# Side-chain preferences of a minibinder against a Helicobacter glycosyltransferase

A tyrosine of the target, a glycosyltransferase family 4 protein from Helicobacter, lies against two binder helices at once. Around it spreads a mostly helical site, with hydrophobic side chains bordered by charged ones. The binder is an 83-residue minibinder. All structures and binding outcomes here are computed, not measured.

Target sequence: MNVSSYYKEKGQDAVLEAYYRSEADIPLVFVGFLNAGDTLDSLKTLKTQLDHTYGTREVHFLYQLPREQVLEIFKKATLFLHASHEEGFPMVILESMQFGIPFICTDVGNVRDLCAELIINSPLEMATKINALLGSPDYYNQMSQELHYTIKEYTYEKIVGKVESVIQD

Starting binder: MTFDEAVEEVAKDPKDKKLYDRMMAKGANSLLIKYFDFFNIQSYELLEKEKDNLDSEEVIDMRKHYDKMTKIIEKHLDDKDNN

Backbone model:
């Protein structure tokens, strides 16, 4: 699953390429907001090209969904894929950690500090990580448990303590 | 509303947005911004979950820590303004 506005710097093209180059046998779902521009149309064109190169795969491009529906799709996701190459911390990564859904993410927003194992730098690396996580239930469960453990360090009281520590240093 | 939009709308709460904008304008430490964001995303999920029970122990605990956190950040930013 990928969740972000349909905007070129969000790297949906890289996610799409990685999916087609992977051995995944589950559908890919994009959920986002339509902005001015042609990013969604460009992604649909890219899908047609990838279908010709790698074979047809099930991809859904969803938009303008109610928040409750977006959350239900998110909770059912097997992997969360994020390939943005700009900006600060992707907030959806926290949601994936709360649900124990392994993410695969580009090196942005200090996400490496949460789980460096799940950071990638290219569509090929993302495809390789997709295959590793989907091909090994033990590896998948290890990453899911590690993310659950890490997010427990971010209780409200502990977050306040981390804020105090940053300011005093 | 998309999930991405829901996250952005949460950041637009007048009190949260004012503090966030001030941190960005002052060049606050990226860890400070990260921890503020971690708090807010969790708090908004809690408020949605507990929308019919805003007096729950979990919501009261969250609000207590939110007030503490924002006061600490505001004081830090005030001290930077005076130096």
């Amino acid at each position: 699953m990928n969740v972000s506005s349909y905007y070129k710097e969000k790297g949906q093209d890289a996610v799409l390429e990685a999916y087609y180059r992977s051995e995944a046998d589950i559908p890919l779902v994009f959920v986002g907001f339509l902005n001015a521009g042609d990013t969604l149309d460009s992604l649909k064109t890219l899908k047609t090209q990838l279908d010709h190169t790698y074979g047809t795969r099930e991809v859904h491009f969803l938009y303008q969904l109610p928040r409750e529906q977006v959350l239900e799709i998110f909770k059912k996701a097997t992997l969360f894929l994020h390939a943005s190459h700009e900006e600060g911390f992707p907030m959806v990564i926290l949601e994936s950690m709360q649900f124990g859904i392994p993410f695969i993410c580009t090196d942005v927003g200090n996400v490496r500090d949460l789980c460096a194992e799940l950071i990638i730098n290219s569509p090929l690396e993302m495809a390789t990580k997709i295959n590793a996580l989907l091909g090994s239930p033990d590896y998948y469960n290890q990453m899911s448990q590690e993310l659950h453990y890490t997010i427990k360090e971010y209780t409200y009281e502990k977050i306040v303590g981390k804020v105090e520590s940053v300011i005093q240093d | 509303m998309t999930f991405d939009e829901a996250v952005e709308e949460v950041a637009k709460d007048p009190k949260d947005k004012k503090l966030y904008d001030r941190m960005m304008a002052k060049g606050a430490n990226s860890l400070l911004i990260k921890y503020f964001d971690f708090f807010n995303i969790q708090s908004y999920e809690l408020l949605e979950k507990e929308k019919d029970n805003l007096d729950s122990e979990e919501v009261i605990d969250m609000r207590k820590h939110y007030d503490k956190m924002t006061k600490i950040i505001e004081k830090h930013l005030d001290d930077k303004d005076n130096n």

That tyrosine is Y156. Binder helix 3 runs past it and covers target M91, L94 and I159, while helix 4 follows target V160, V163 and I167. Every mutation is in the binder, and each mutant is compared with the parent, the best design up to that point.

## 1. F39L + I72Y

F39 in helix 3 rests on target Y156 and I159, and I72 in helix 4 meets target E164. The mutant ranks lower and is dropped. It cannot be placed reliably on the target. Losing the aromatic ring beside Y156 is a plausible cause, but neither mutation is tested alone.

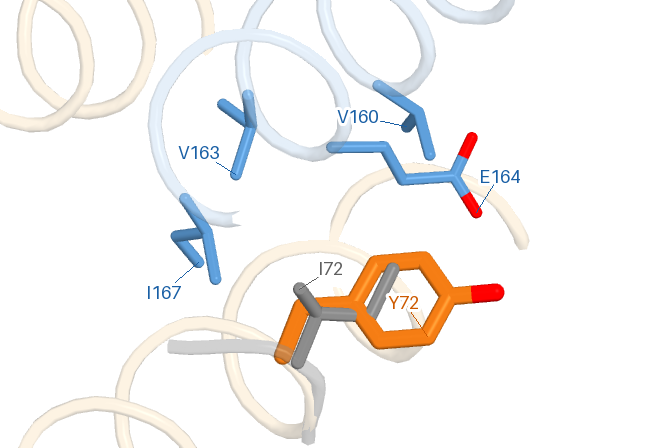
I72Y laid onto the parent's pose, with the old side chain gray, the new one orange, and target V160, V163, E164 and I167 blue. Here and below, any dashes link polar atoms that lie close in one sampled model; some don't hold up in repeat predictions, and the text doesn't count them.

## 2. N29D + E48R

Loop residue N29 contacts target V166, while E48 in helix 3 only grazes target R67. Predicted binding is essentially unchanged, and the parent stays. D29 keeps the V166 contact. R48 brings a positive charge near R67, without evident net cost to the pair.

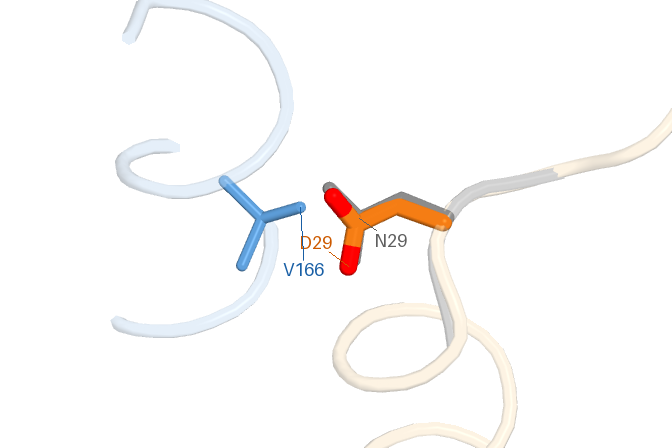
N29D beside target V166, with the old binder laid onto the new pose.

## 3. I41M + D61W

I41 in helix 3 sits against target M91 and L94, and D61 in helix 4 hardly reaches target Y156. Predicted affinity is lower, so neither mutation is kept. No dependable pose emerges. A flexible methionine may fit the hydrophobic patch less well, or the tryptophan may crowd Y156.

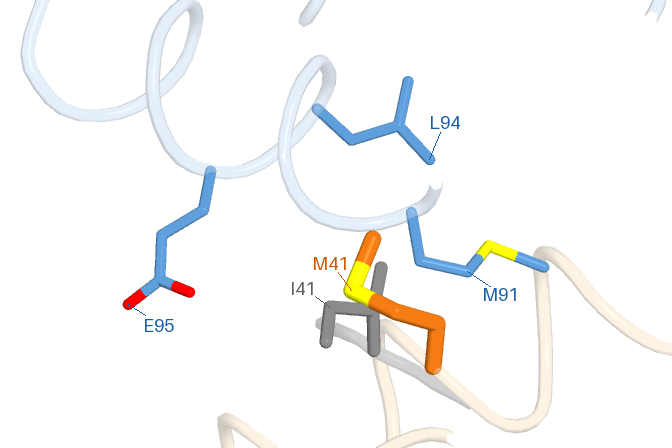
I41M with target M91, L94 and E95.

## 4. D37L + F38Y

In helix 3, D37 has no stable target contact, whereas F38 lies among target F89, L94, L114 and Y154. This mutant ranks higher and becomes the parent.

The binder shifts, placing L37 on target M91 and Y38 on target M91, L94 and I159. Binder A6 also reaches M91, which I41 leaves. Binder K34 settles on target F89, and the backbone of binder M1 hydrogen-bonds to target E95. Replacing a carboxylate with leucine probably suits this nonpolar surface, and tyrosine preserves a ring while adding a polar tip. Their separate contributions are unknown.

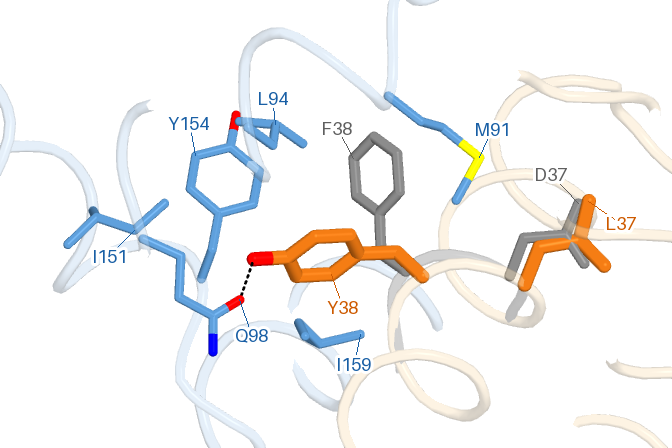
D37L + F38Y with target M91, L94, Q98, Y154 and I159, the old binder laid onto the new pose.

## 5. F3N + S43A

In the current parent, F3 in helix 1 makes no lasting target contact, and S43 in helix 3 just brushes target Y156. The pair is computed to be favorable and is carried forward.

N3 hydrogen-bonds to the backbone of target M91, while A43 remains marginal to the interface. Binder I41 regains its contact with M91 as L37 gives it up. Trading an idle ring for a hydrogen-bonding amide may explain the gain, although alanine could also stabilize helix 3.

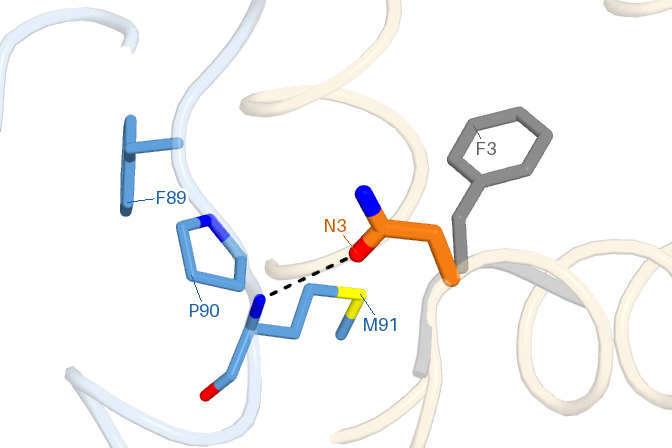
F3N with target F89, P90 and M91.

## 6. L46A + I72F

L46 in helix 3 leans on target Y156, and I72 touches target E164. The mutant ranks about level with the parent, which is retained. A46 nearly loses Y156, while F72 spans target V160 and E164. The changes may offset each other, or both may matter little.

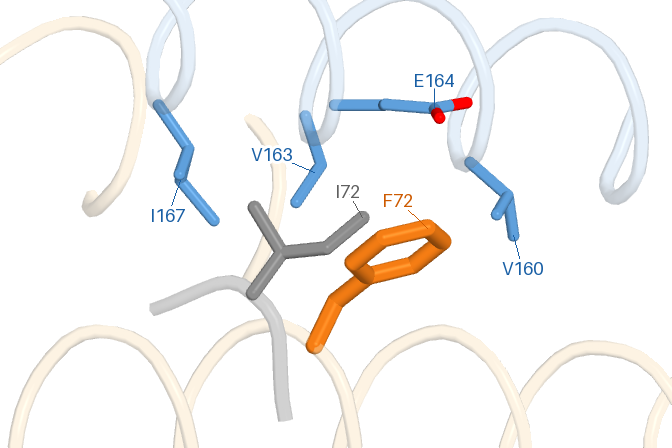
I72F with target V160, V163, E164 and I167.

## 7. K68W

K68 in helix 4 lies along target V160. With tryptophan here, predicted affinity is about the same, and the mutation is not adopted. W68 contacts the same valine, suggesting that the larger ring finds nothing more to bury.

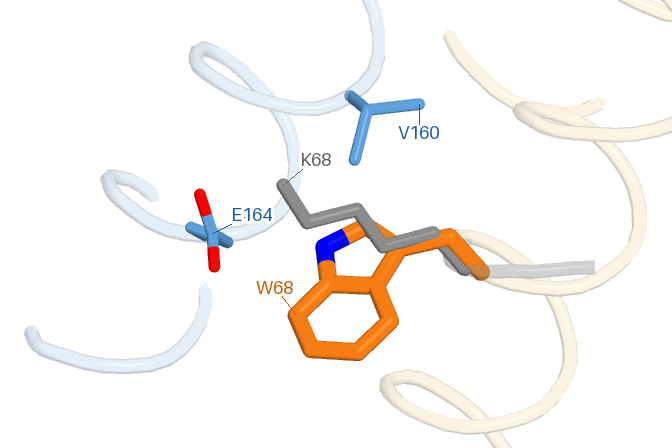
K68W with target V160 and E164.

## 8. Y38N

Binder Y38 now contacts target M91, L94, Y154 and I159 and hydrogen-bonds to target Q98. Predicted binding is far weaker with asparagine, so tyrosine stays. The mutant has no reliable pose. Asparagine can form hydrogen bonds, but is probably too short and polar to fill this largely hydrophobic pocket.

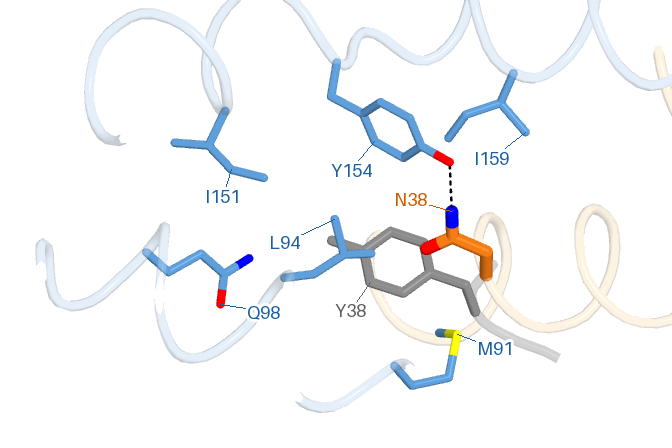
Y38N with target M91, L94, Q98, Y154 and I159.

## 9. K34I

K34 in helix 3 rests against F89 in a target loop. The mutant ranks far lower and is discarded. Its position on the target is uncertain. Isoleucine branches close to the backbone, so it may crowd the loop where a flexible lysine can bend away.

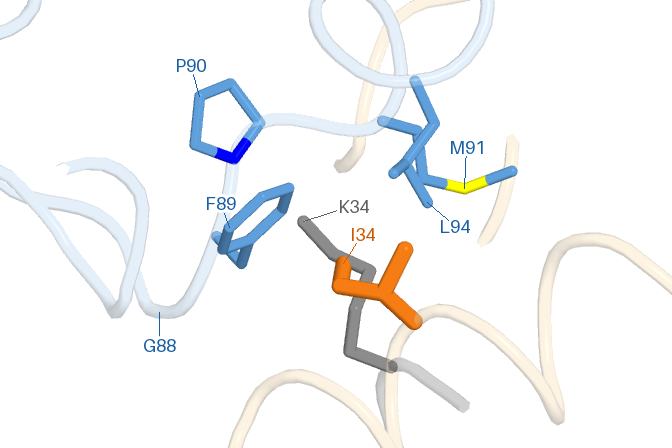
K34I with target G88, F89, P90, M91 and L94.

## 10. M62W + I73M

In helix 4, M62 meets target Y156 and I73 meets target V163. The combination is computed to be neutral, leaving the parent in place. Both new side chains keep those partners, and binder Y35 adds a contact with V163. This face appears to accept some hydrophobic exchanges without rewarding them.

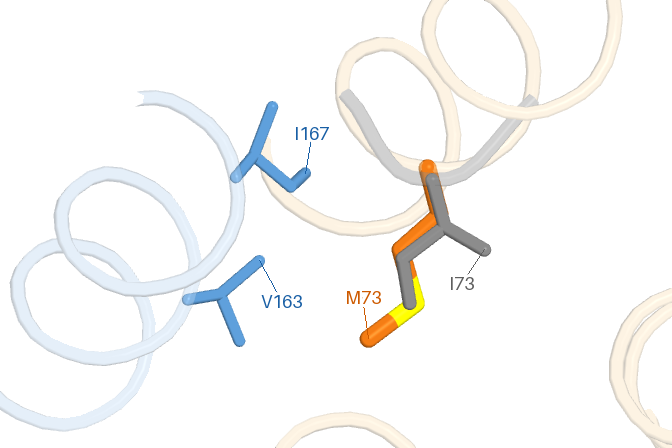
I73M with target V163 and I167.

## 11. H76Y

H76 in helix 4 sits on target I167. The ranking hardly moves, and histidine is retained. Y76 keeps that contact, although binder K34 parts from target F89. Either ring seems adequate to cover I167.

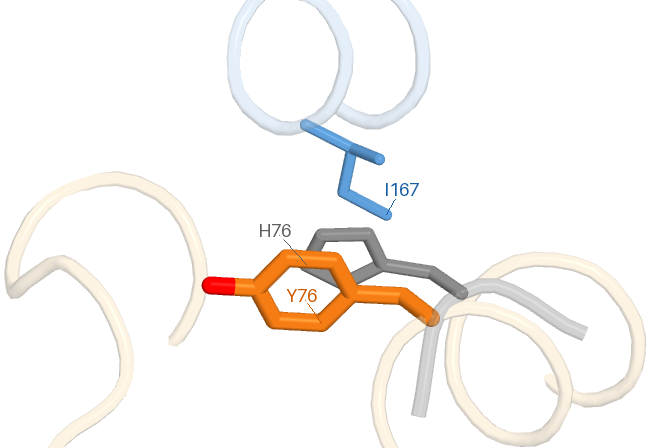
H76Y beside target I167.

## 12. L46F

Binder L46 is one of the side chains surrounding target Y156. Phenylalanine here is computed to be unfavorable and is not kept. F46 only skims Y156, and binder Q42 also stops packing against it. Since alanine is tolerated in mutant 6, excess bulk disturbing a neighbor is a likelier cause than loss of the leucine contact.

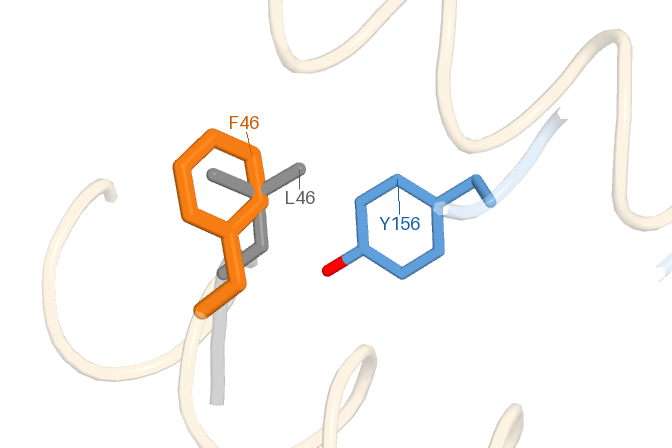
L46F beside target Y156.

## 13. M62W + H76I

Binder M62 and H76 contact target Y156 and I167, respectively. Predicted binding is weaker, and the parent stands.

W62 and I76 keep those partners, but nearby packing rearranges. Binder L32 loses I167 and I73 loses target V163, while binder I72 gains both and Y35 gains V163. M62W also appears in neutral mutant 10, so suspicion falls on the branched isoleucine or on the combination, though H76I is not tested alone.

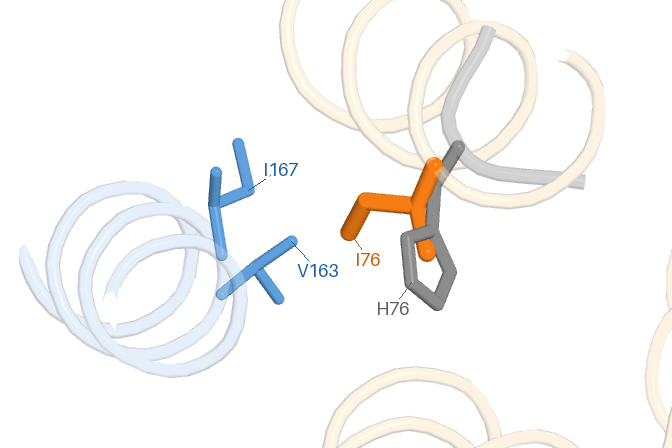
H76I with target V163 and I167.

## 14. K34G

This mutation removes the side chain of K34, which lies on target F89. Predicted affinity is far higher, and the mutant becomes the parent.

G34 scarcely contacts F89, which now meets binder Y38. Glycine usually destabilizes a helix, but here the space it leaves probably lets the two aromatic rings come together. A shortage of room would also account for the large loss with isoleucine.

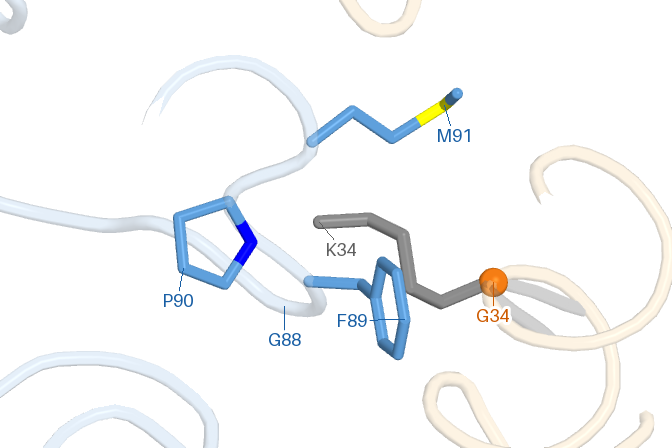
K34G with target G88, F89, P90 and M91.

## 15. G34P + Q42R

G34 makes only glancing contact with target F89. Q42, also in helix 3, hydrogen-bonds to target Q98, lies against target Y156 and bonds to it through its own backbone. The mutant ranks lower and is set aside.

P34 presses on target G88 and F89. R42 keeps the Y156 contacts but exchanges Q98 for the backbone of target Y154. Binder Y35 gains a hydrogen bond to target N110, and binder E45 no longer sits near the like charge of target E95. Despite these apparent gains, proline may refill the space or distort the helix, or the Q98 bond may be missed.

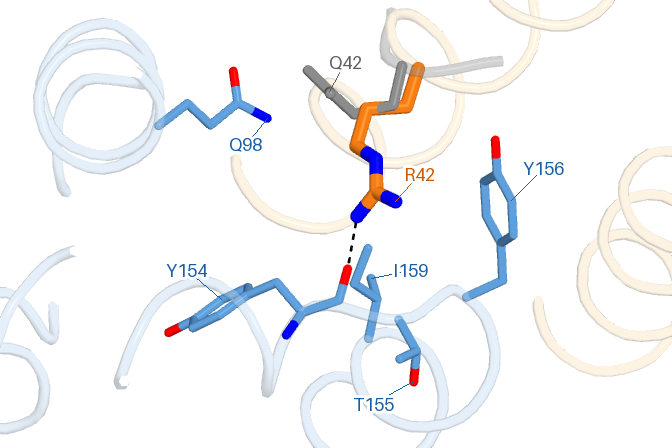
Q42R with target Q98, Y154, Y156 and I159.

## 16. Y38G

Binder Y38 is surrounded by target F89, M91, L94, Y154 and I159 and hydrogen-bonds to target Q98. Glycine is computed to be strongly unfavorable, so the parent is kept.

G38 retains only a faint contact with M91, and binder Q42 loses its own bond to Q98. New contacts from binder L31 to target G109 and from binder Y35 to I159 do not compensate. The emptied pocket is the likely cause, in agreement with Y38N.

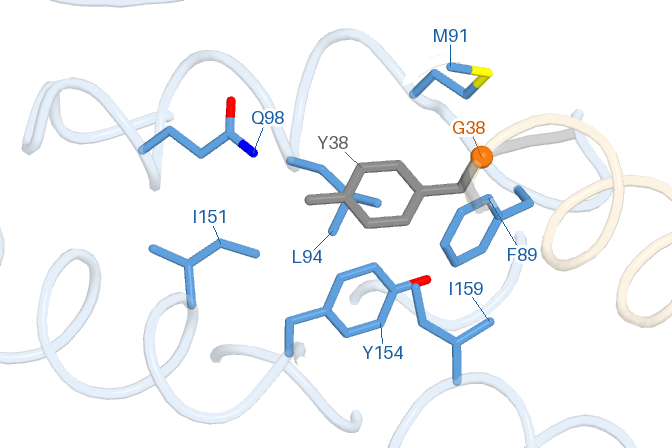
Y38G with target F89, M91, L94, Q98, Y154 and I159.

## The final design and the target's preferences

Mutant 14 is the best overall. It carries F3N + K34G + D37L + F38Y + S43A, ranks far higher than the start and has a confidently predicted interface.

Final binder: MTNDEAVEEVAKDPKDKKLYDRMMAKGANSLLIGYFLYFNIQAYELLEKEKDNLDSEEVIDMRKHYDKMTKIIEKHLDDKDNN

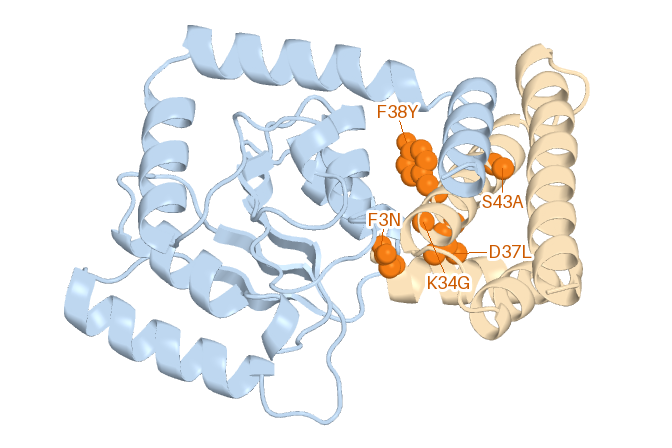
The final complex, with the target pale blue, the binder pale orange and side chains that differ from the start as orange spheres.

The predictions favor an interface built around binder position 38, where tyrosine fills the pocket of target F89, M91, L94, Y154 and I159 and hydrogen-bonds to Q98. They also favor glycine at position 34, apparently to leave room for F89. Single mutations support both preferences.

Evidence from paired mutations is less direct. It favors asparagine at binder position 3, which bonds to the backbone of target F89 in the final design, together with L37 and A43. It also supports keeping binder F39 and I41 for hydrophobic packing and Q42 for hydrogen bonding. Helix 4 covers target Y156, V160, V163 and I167, but no mutant with larger side chains there improves predicted binding.

The changes that the predictions most clearly disfavor are a small side chain at binder position 38, branched bulk at 34 and phenylalanine at 46, beside target Y156.